# Refining an antibody Fv against a putative phage metallopeptidase

The target is a putative phage metallopeptidase domain-containing protein.

Target sequence: MRVRSVAKRVKFEFESAEDVKERIHEIVNKLDLGHVDVINVYCVRSTGSGARAYARIWGLSKIFQFAAGFKPTYVIEVLSHYYDKLSEEEKIKVLIHELMHIPKTFSGALKPHSGKHHRINSREVNKLFQQYMEVDL

Starting Fv, numbered sequentially along each chain: VH: QVQLVQSGAEVKKPGASVKVSCKASGYTFTSYYINWVRQATGQGLEWMGWISPDGDFKGYAQKFQGRVTMTRNTSISTAYMELSSLRSEDTAVYYCARDEFKFWSFYFDYWGQGTTVTVSS VL: QSVLTQPPSVSAAPGQKVTISCSGSSSNIGNYGVSWYQQLPGTAPKLLIYDDNERPSGIPDRFSGSKSGTSATLGITGLQTGDEADYYCGTPDSRPDDSFVFGGGTKLTVL

The two are predicted to dock like this:
């Protein structure tokens, strides 16, 4: 009996990402992001996703907060296929980028990449990364 | 000296298929996406889709879904685009383009020279 | 019909300045970086600007890009006859996710 060829694609799954959670706490502390309620920021790792992203951030919409009595909440998802191949420096930059989507109100809403008074791009991420590195003495 | 060198011009009849190749050199082929873009005579650029660096994932423009297949052979640094069920409207120049996927960026920094595909009876 | 709207043509004299607009929506320009491409007659497109306002190596600083809201602009100063070309804006789109869209193109004439 011939063994069937192994399917190339991995089944889509989530798991808790404690390594990412630890990095988020460190980044928030070093960058003094006082508006980020780290207790209500959850971190997951996805496997088998086809999305073109290193990471994504999810905000709990206000309708769910109201209806179910939840606090404002965010989820940072890292996509294992891309994220796990990054250097340590690159991982930190990716997570800084996701945190930049969290508004000062910590409302469950997300800031777009470009807005009236802000920009989330490589240049702004690199500025925050340099600040992060300067605290690491 | 990044280069993308495409296969030569093709003349096809309606209903046939065409497969265009794009051979990359001067960079790490498995670190970049390859996109395909076409341009009919006197018309604008039309994005067709992309294939991921390892070939595991593909994103096709809705217009071409079901007719286009994008593949790559990493051992010879070559990407392919196959378009089936050809119509006269598919007469165009077909470009491959390299895409630096980095920190939410999506743009085409190097392009192939183009491959003319003519569909006529 | 292109998702991104560009003027069909613009013209200016040598040495002058011209701007080319690119109008989109919140699903594309409002959310992602804009790139600009020059296509000289009979040639493949060439990247001029990426991430709204960045120039790749070898692109002179008389080419500039900017963005406000869902609208992007390519600026060209010190116009030369060699700048006669078609110019395209392009950006990712979230409708659907992971897609890319081009503007319809703008023909620049230098008179």

All structures and binding outcomes here come from a predictive model, and none has been measured.

## The heavy-chain CDR3 and its light-chain partners

Once VH Phe101Leu is in the sequence, affinity is predicted to be higher than in the starting design. In CDR-H3, phenylalanine rests against target Arg52, Ala53 and Tyr54. Leucine keeps these partners, adds target Tyr82 and makes a backbone hydrogen bond to Tyr54. Elsewhere, VH Phe103 leaves target Glu90, while VH Trp47 and VL Pro96 gain contacts at the target's N-terminus. The smaller side chain may let the Fv settle differently. This variant becomes the reference, the best design so far, on which replacements are made and judged.

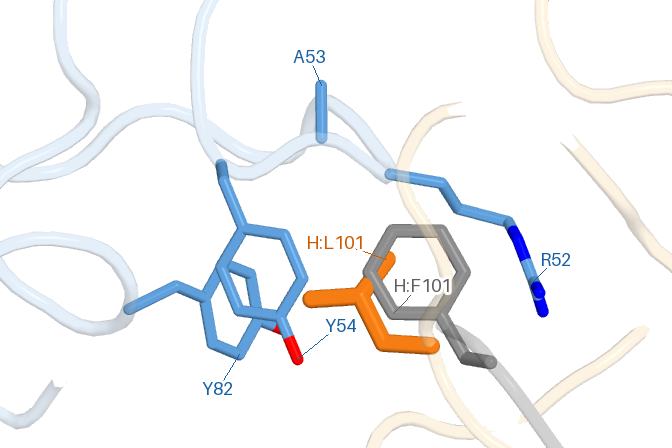
VH Phe101Leu, with the old side chain in gray, the new one in orange, and target Arg52, Ala53, Tyr54 and Tyr82 in blue. Only one of the repeated predictions is pictured each time, with dashes for its possible hydrogen bonds; some don't hold up in repeat predictions, and the text doesn't count them.

Per the model, binding after VH Asp99Gln + VH Phe106Ala + VL Asn31Val + VL Ser94Trp falls far below the reference. No reliable pose emerges, so only the old contacts offer clues. Glutamine cannot keep the VH Asp99 salt bridge to target Arg52, and alanine lacks the ring that lay against that arginine. Valine removes a polar side chain beside target His113, and tryptophan adds bulk near target Met1. Any of these could contribute, and none is kept.

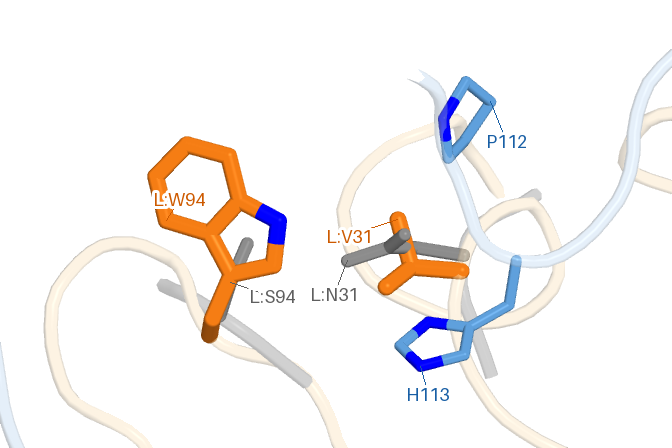
VL Asn31Val + VL Ser94Trp laid onto the earlier design's pose, with target Pro112 and His113.

What VH Trp104Val does to predicted binding is leave it about as it is. Valine still touches target His97, Asn121 and Ser122, and trades Val125 for His113. Neighboring VH Phe103 leaves target Val94 and picks up Ser122 and Val125, which may compensate for the missing indole. A large ring seems unnecessary at this position, but the reference stays unchanged.

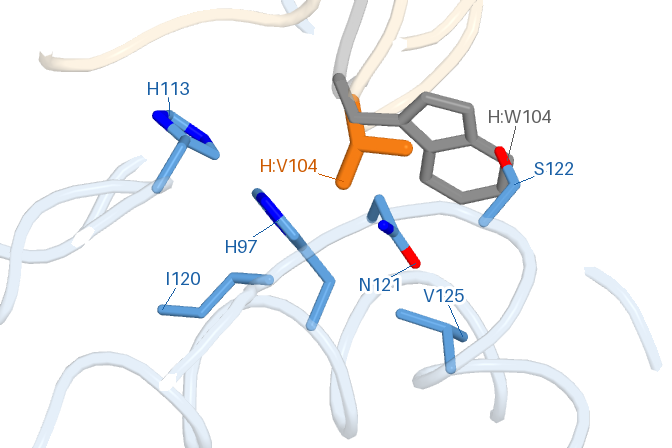
VH Trp104Val among target His97, His113, Asn121, Ser122 and Val125.

The modelled interface for VH Leu101Pro + VH Phe106Pro + VL Asp98Tyr is likely far worse than that of the reference, and the variant is dropped. It cannot be placed on the target with confidence. Each original residue touches target Arg52, and VL Asp98 also forms a salt bridge with target Arg2. Tyrosine removes that charge, while the prolines lack backbone NH groups and may distort CDR-H3. Their separate effects are unknown.

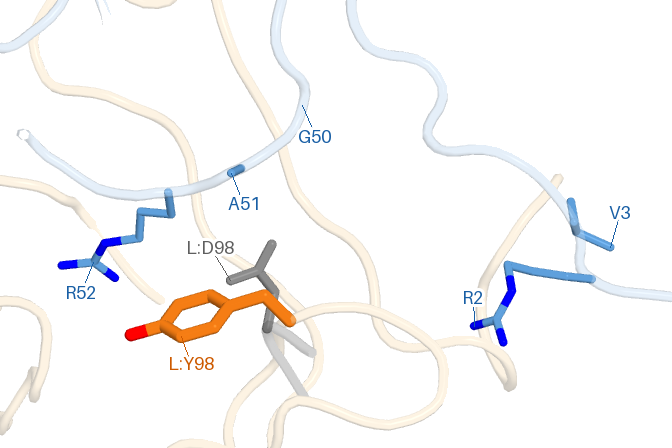
VL Asp98Tyr with target Arg2, Val3, Ala51 and Arg52.

## The CDR2 loops and the target's N-terminal segment

Taken alone, the VH Lys58Trp variant may well bind less tightly than the reference, according to the prediction. This CDR-H2 position exchanges contact with target Val6 for Arg4 and Ala7. Meanwhile VH Trp47 loses target Val3, and VL Pro96 and Asp97 lose, respectively, packing and a backbone hydrogen bond with target Met1. The bulky indole may displace the N-terminal segment, and lysine stays.

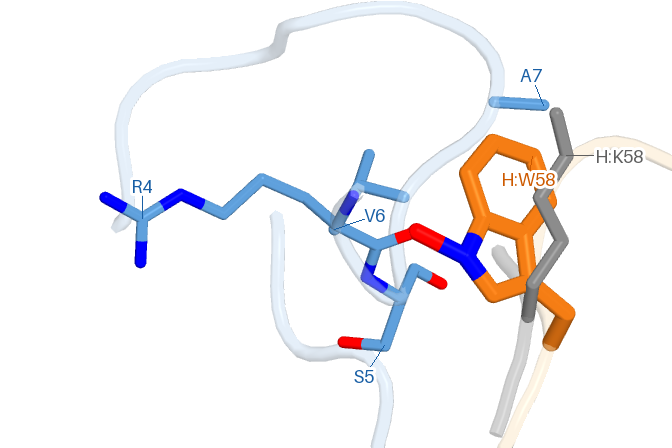
VH Lys58Trp beside target Arg4, Ser5, Val6 and Ala7.

Once VH Asp56Leu + VH Leu101Pro + VL Asp52Asn + VL Asp97Tyr are in the sequence, affinity is expected to be much lower, so none carries forward. The new pose is too uncertain to read. In the reference, VH Asp56 and VL Asp52 form salt bridges with target Lys8 and Arg119, which neutral replacements cannot preserve. Proline may disturb the backbone bond to target Tyr54, and tyrosine may upset backbone pairing with target Met1 and Val3.

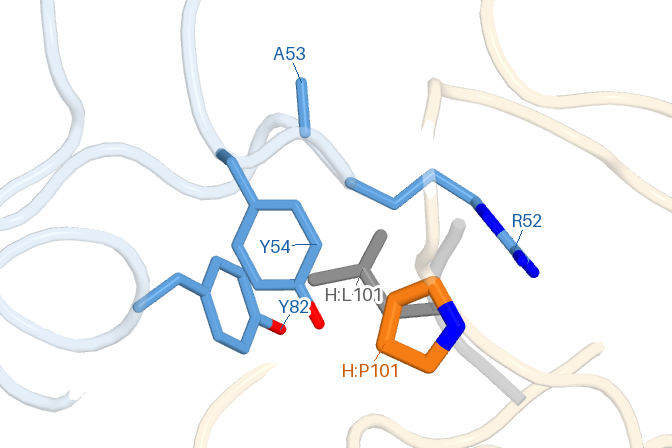
VH Leu101Pro with target Arg52, Ala53, Tyr54 and Tyr82.

Per the model, binding after VH Pro53Ala + VL Asp52Ser + VL Pro96Met moves sharply downward, again without a trustworthy pose. Serine gives up the charge that paired with target Arg119. VL Pro96 lies against target Met1, Arg2 and Val3, whereas VH Pro53 only grazes target Tyr82, although either proline could help shape its loop. The cause cannot be narrowed to one replacement, and the reference stands.

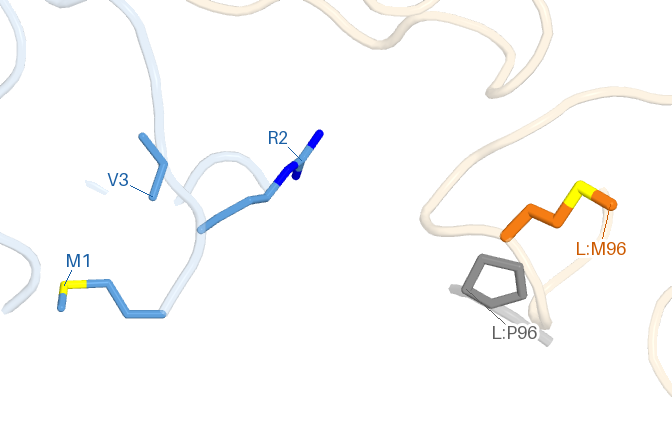
VL Pro96Met next to target Met1, Arg2 and Val3.

What VH Phe57Tyr does to computed binding is weaken it. Phenylalanine covers target Gly48, Ser49 and Gly50, where small residues let a ring approach the backbone. Tyrosine loses Gly48 but reaches target Ala7 and His81. These contacts do not readily explain the decline, and the replacement is set aside.

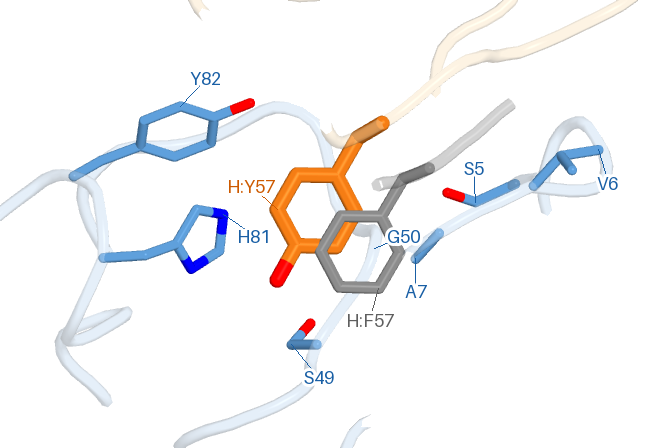
VH Phe57Tyr near target Ala7, Ser49, Gly50 and His81.

The predicted interface for VH Lys58Thr is likely about as good as that of the reference, which is retained. Threonine gives up target Val6 and finds no stable partner. VH Asp54 gains target His81, while VL Asn31 and Asp97 lose some contacts with target His113 and the N-terminus. Losing Val6 is therefore tolerable, which suggests that bulk was tryptophan's problem here.

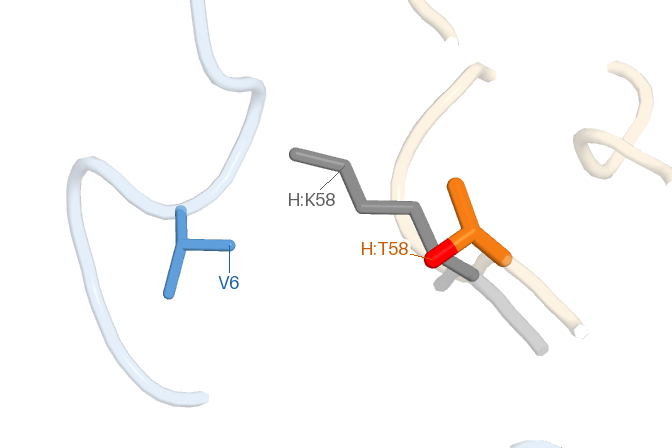
VH Lys58Thr with target Val6.

Taken alone, the VL Ser99Ile variant may well bind far less tightly, the model indicates, and it is discarded. Serine only brushes target Val3, and isoleucine makes no lasting contact. However, VH Trp47 loses target Val3, and VL Pro96 loses target Met1 and Arg2. The larger, branched side chain may reshape CDR-L3, showing how a residue with little direct contact can still matter.

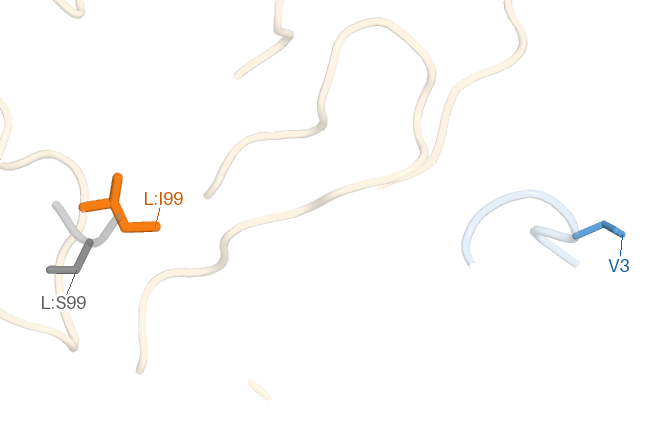
VL Ser99Ile with target Val3.

## Around target Arg52, Tyr82 and Arg123

Once VH Tyr33Phe + VH Lys58Thr + VL Asn53Asp are in the sequence, predicted affinity is higher, and this variant becomes the reference. VH Phe33 stays against target Arg52 and exchanges a hydrogen bond to target Tyr82 for packing. VH Thr58 skims target Arg4 through Val6, and VH Trp104 loses target His97. VL Asp53 turns a glancing contact with target Arg123 into a salt bridge. That charge pair is a plausible contributor, though no variant tests it separately.

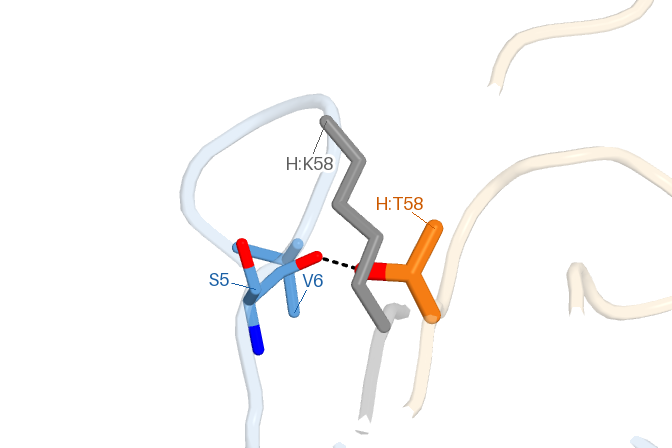
VH Lys58Thr alongside target Ser5 and Val6.

Per the model, binding after VL Asp98Gln moves downward from the new reference. Both residues touch target Ala51 and Arg52 and hydrogen-bond to the Arg52 backbone, and VH Trp104 even regains target His97. The contacts leave the loss unexplained, although a negative charge may be useful near target Arg2 and Arg52. Aspartate stays.

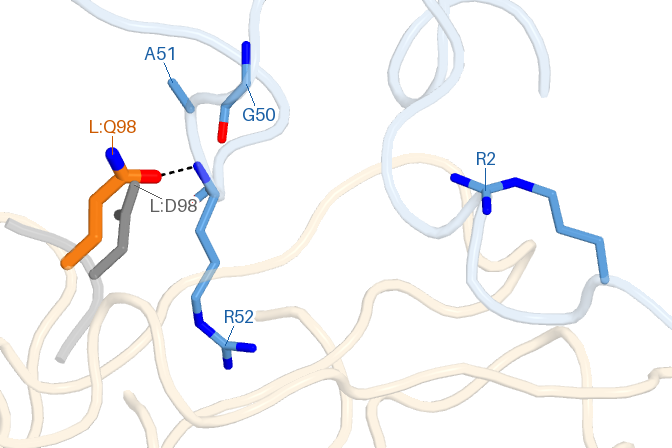
VL Asp98Gln with target Arg2, Gly50, Ala51 and Arg52.

## The target's Gly48–Tyr54 loop and its surroundings

What VH Phe57Tyr + VH Trp104Val + VH Phe106Trp + VL Asp97Glu does to predicted binding is strengthen it, and the whole set enters the reference. VH Tyr57 trades target Gly50 for Ala7 and hydrogen-bonds to the Gly48 backbone. VH Val104 adds target His97, and VH Trp106 keeps a ring against target Arg52. Where VL Asp97 had no stable partner in the preceding reference, glutamate touches target Met1 and Arg2 and pairs its backbone with Met1 and Val3. Framework residues VH Tyr60 and Gln65 also engage target Arg4.

Individually, in an earlier background, VH Phe57Tyr was unfavorable and VH Trp104Val neutral. Either their effects depend on context or the accompanying replacements supply the gain.

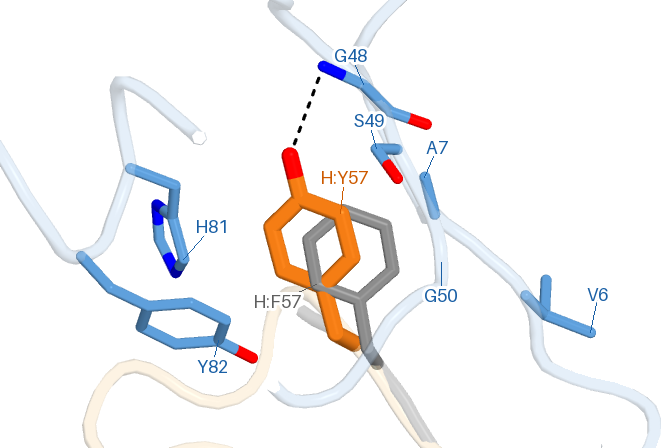
VH Phe57Tyr with target Ala7, Gly48, Ser49, Gly50 and His81.

The computed interface for VH Phe33Leu + VH Tyr57Thr + VH Leu101Phe is likely worse than that of the reference, so the set is rejected. VH Leu33 keeps target Arg52 but loses Tyr82. VH Thr57 reaches only target Gly50, and contacts with target His113 and Asn121 are lost elsewhere. VH Phe101 matches leucine's contacts here, so those do not strictly require leucine. Removing the rings at VH positions 33 and 57 may cost packing, but the effects are not separated.

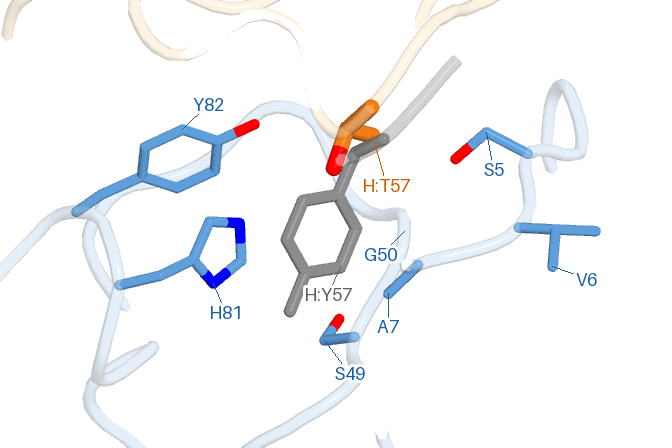
VH Tyr57Thr near target Ala7, Ser49, Gly50 and His81.

## The whole interface

The best design overall carries VH Tyr33Phe + VH Phe57Tyr + VH Lys58Thr + VH Phe101Leu + VH Trp104Val + VH Phe106Trp + VL Asn53Asp + VL Asp97Glu. It is predicted to bind far better than the starting Fv, with a confidently modelled interface.

Final sequence: VH: QVQLVQSGAEVKKPGASVKVSCKASGYTFTSYFINWVRQATGQGLEWMGWISPDGDYTGYAQKFQGRVTMTRNTSISTAYMELSSLRSEDTAVYYCARDELKFVSWYFDYWGQGTTVTVSS VL: QSVLTQPPSVSAAPGQKVTISCSGSSSNIGNYGVSWYQQLPGTAPKLLIYDDDERPSGIPDRFSGSKSGTSATLGITGLQTGDEADYYCGTPDSRPEDSFVFGGGTKLTVL

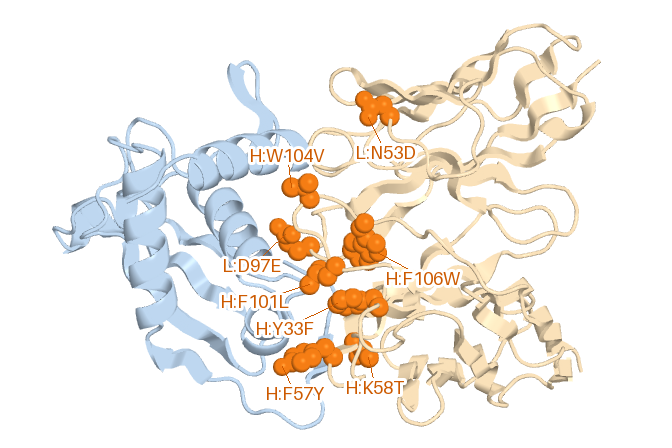
The final complex, with the target in pale blue, the binder in pale orange and side chains that differ from the start as orange spheres.

The predictions favor a binder that surrounds target Arg52 with rings and acids: aromatic side chains at VH 33, 50 and 106, and aspartates at VH 99 and VL 98. Nearby, they favor leucine at VH 101 and an aromatic residue at VH 57. Hydrophobic side chains at VH 103 and 104 cover the region around target His97, with valine sufficient at 104. Acids at VL 53 and 54 meet target Arg123, and VL Asn31 hydrogen-bonds to target His113.

The target's N-terminal segment is held by backbone pairing with VH 56, 58 and 60 and VL 97, supported by packing from VH Trp47 and VL Pro96. The predictions argue against a bulky ring at VH 58, a larger branched residue at VL 99 and loss of the acid at VL 98. They also disfavor combinations that put proline into CDR-H3 or remove acids facing the target's basic residues, although those replacements appear only in groups.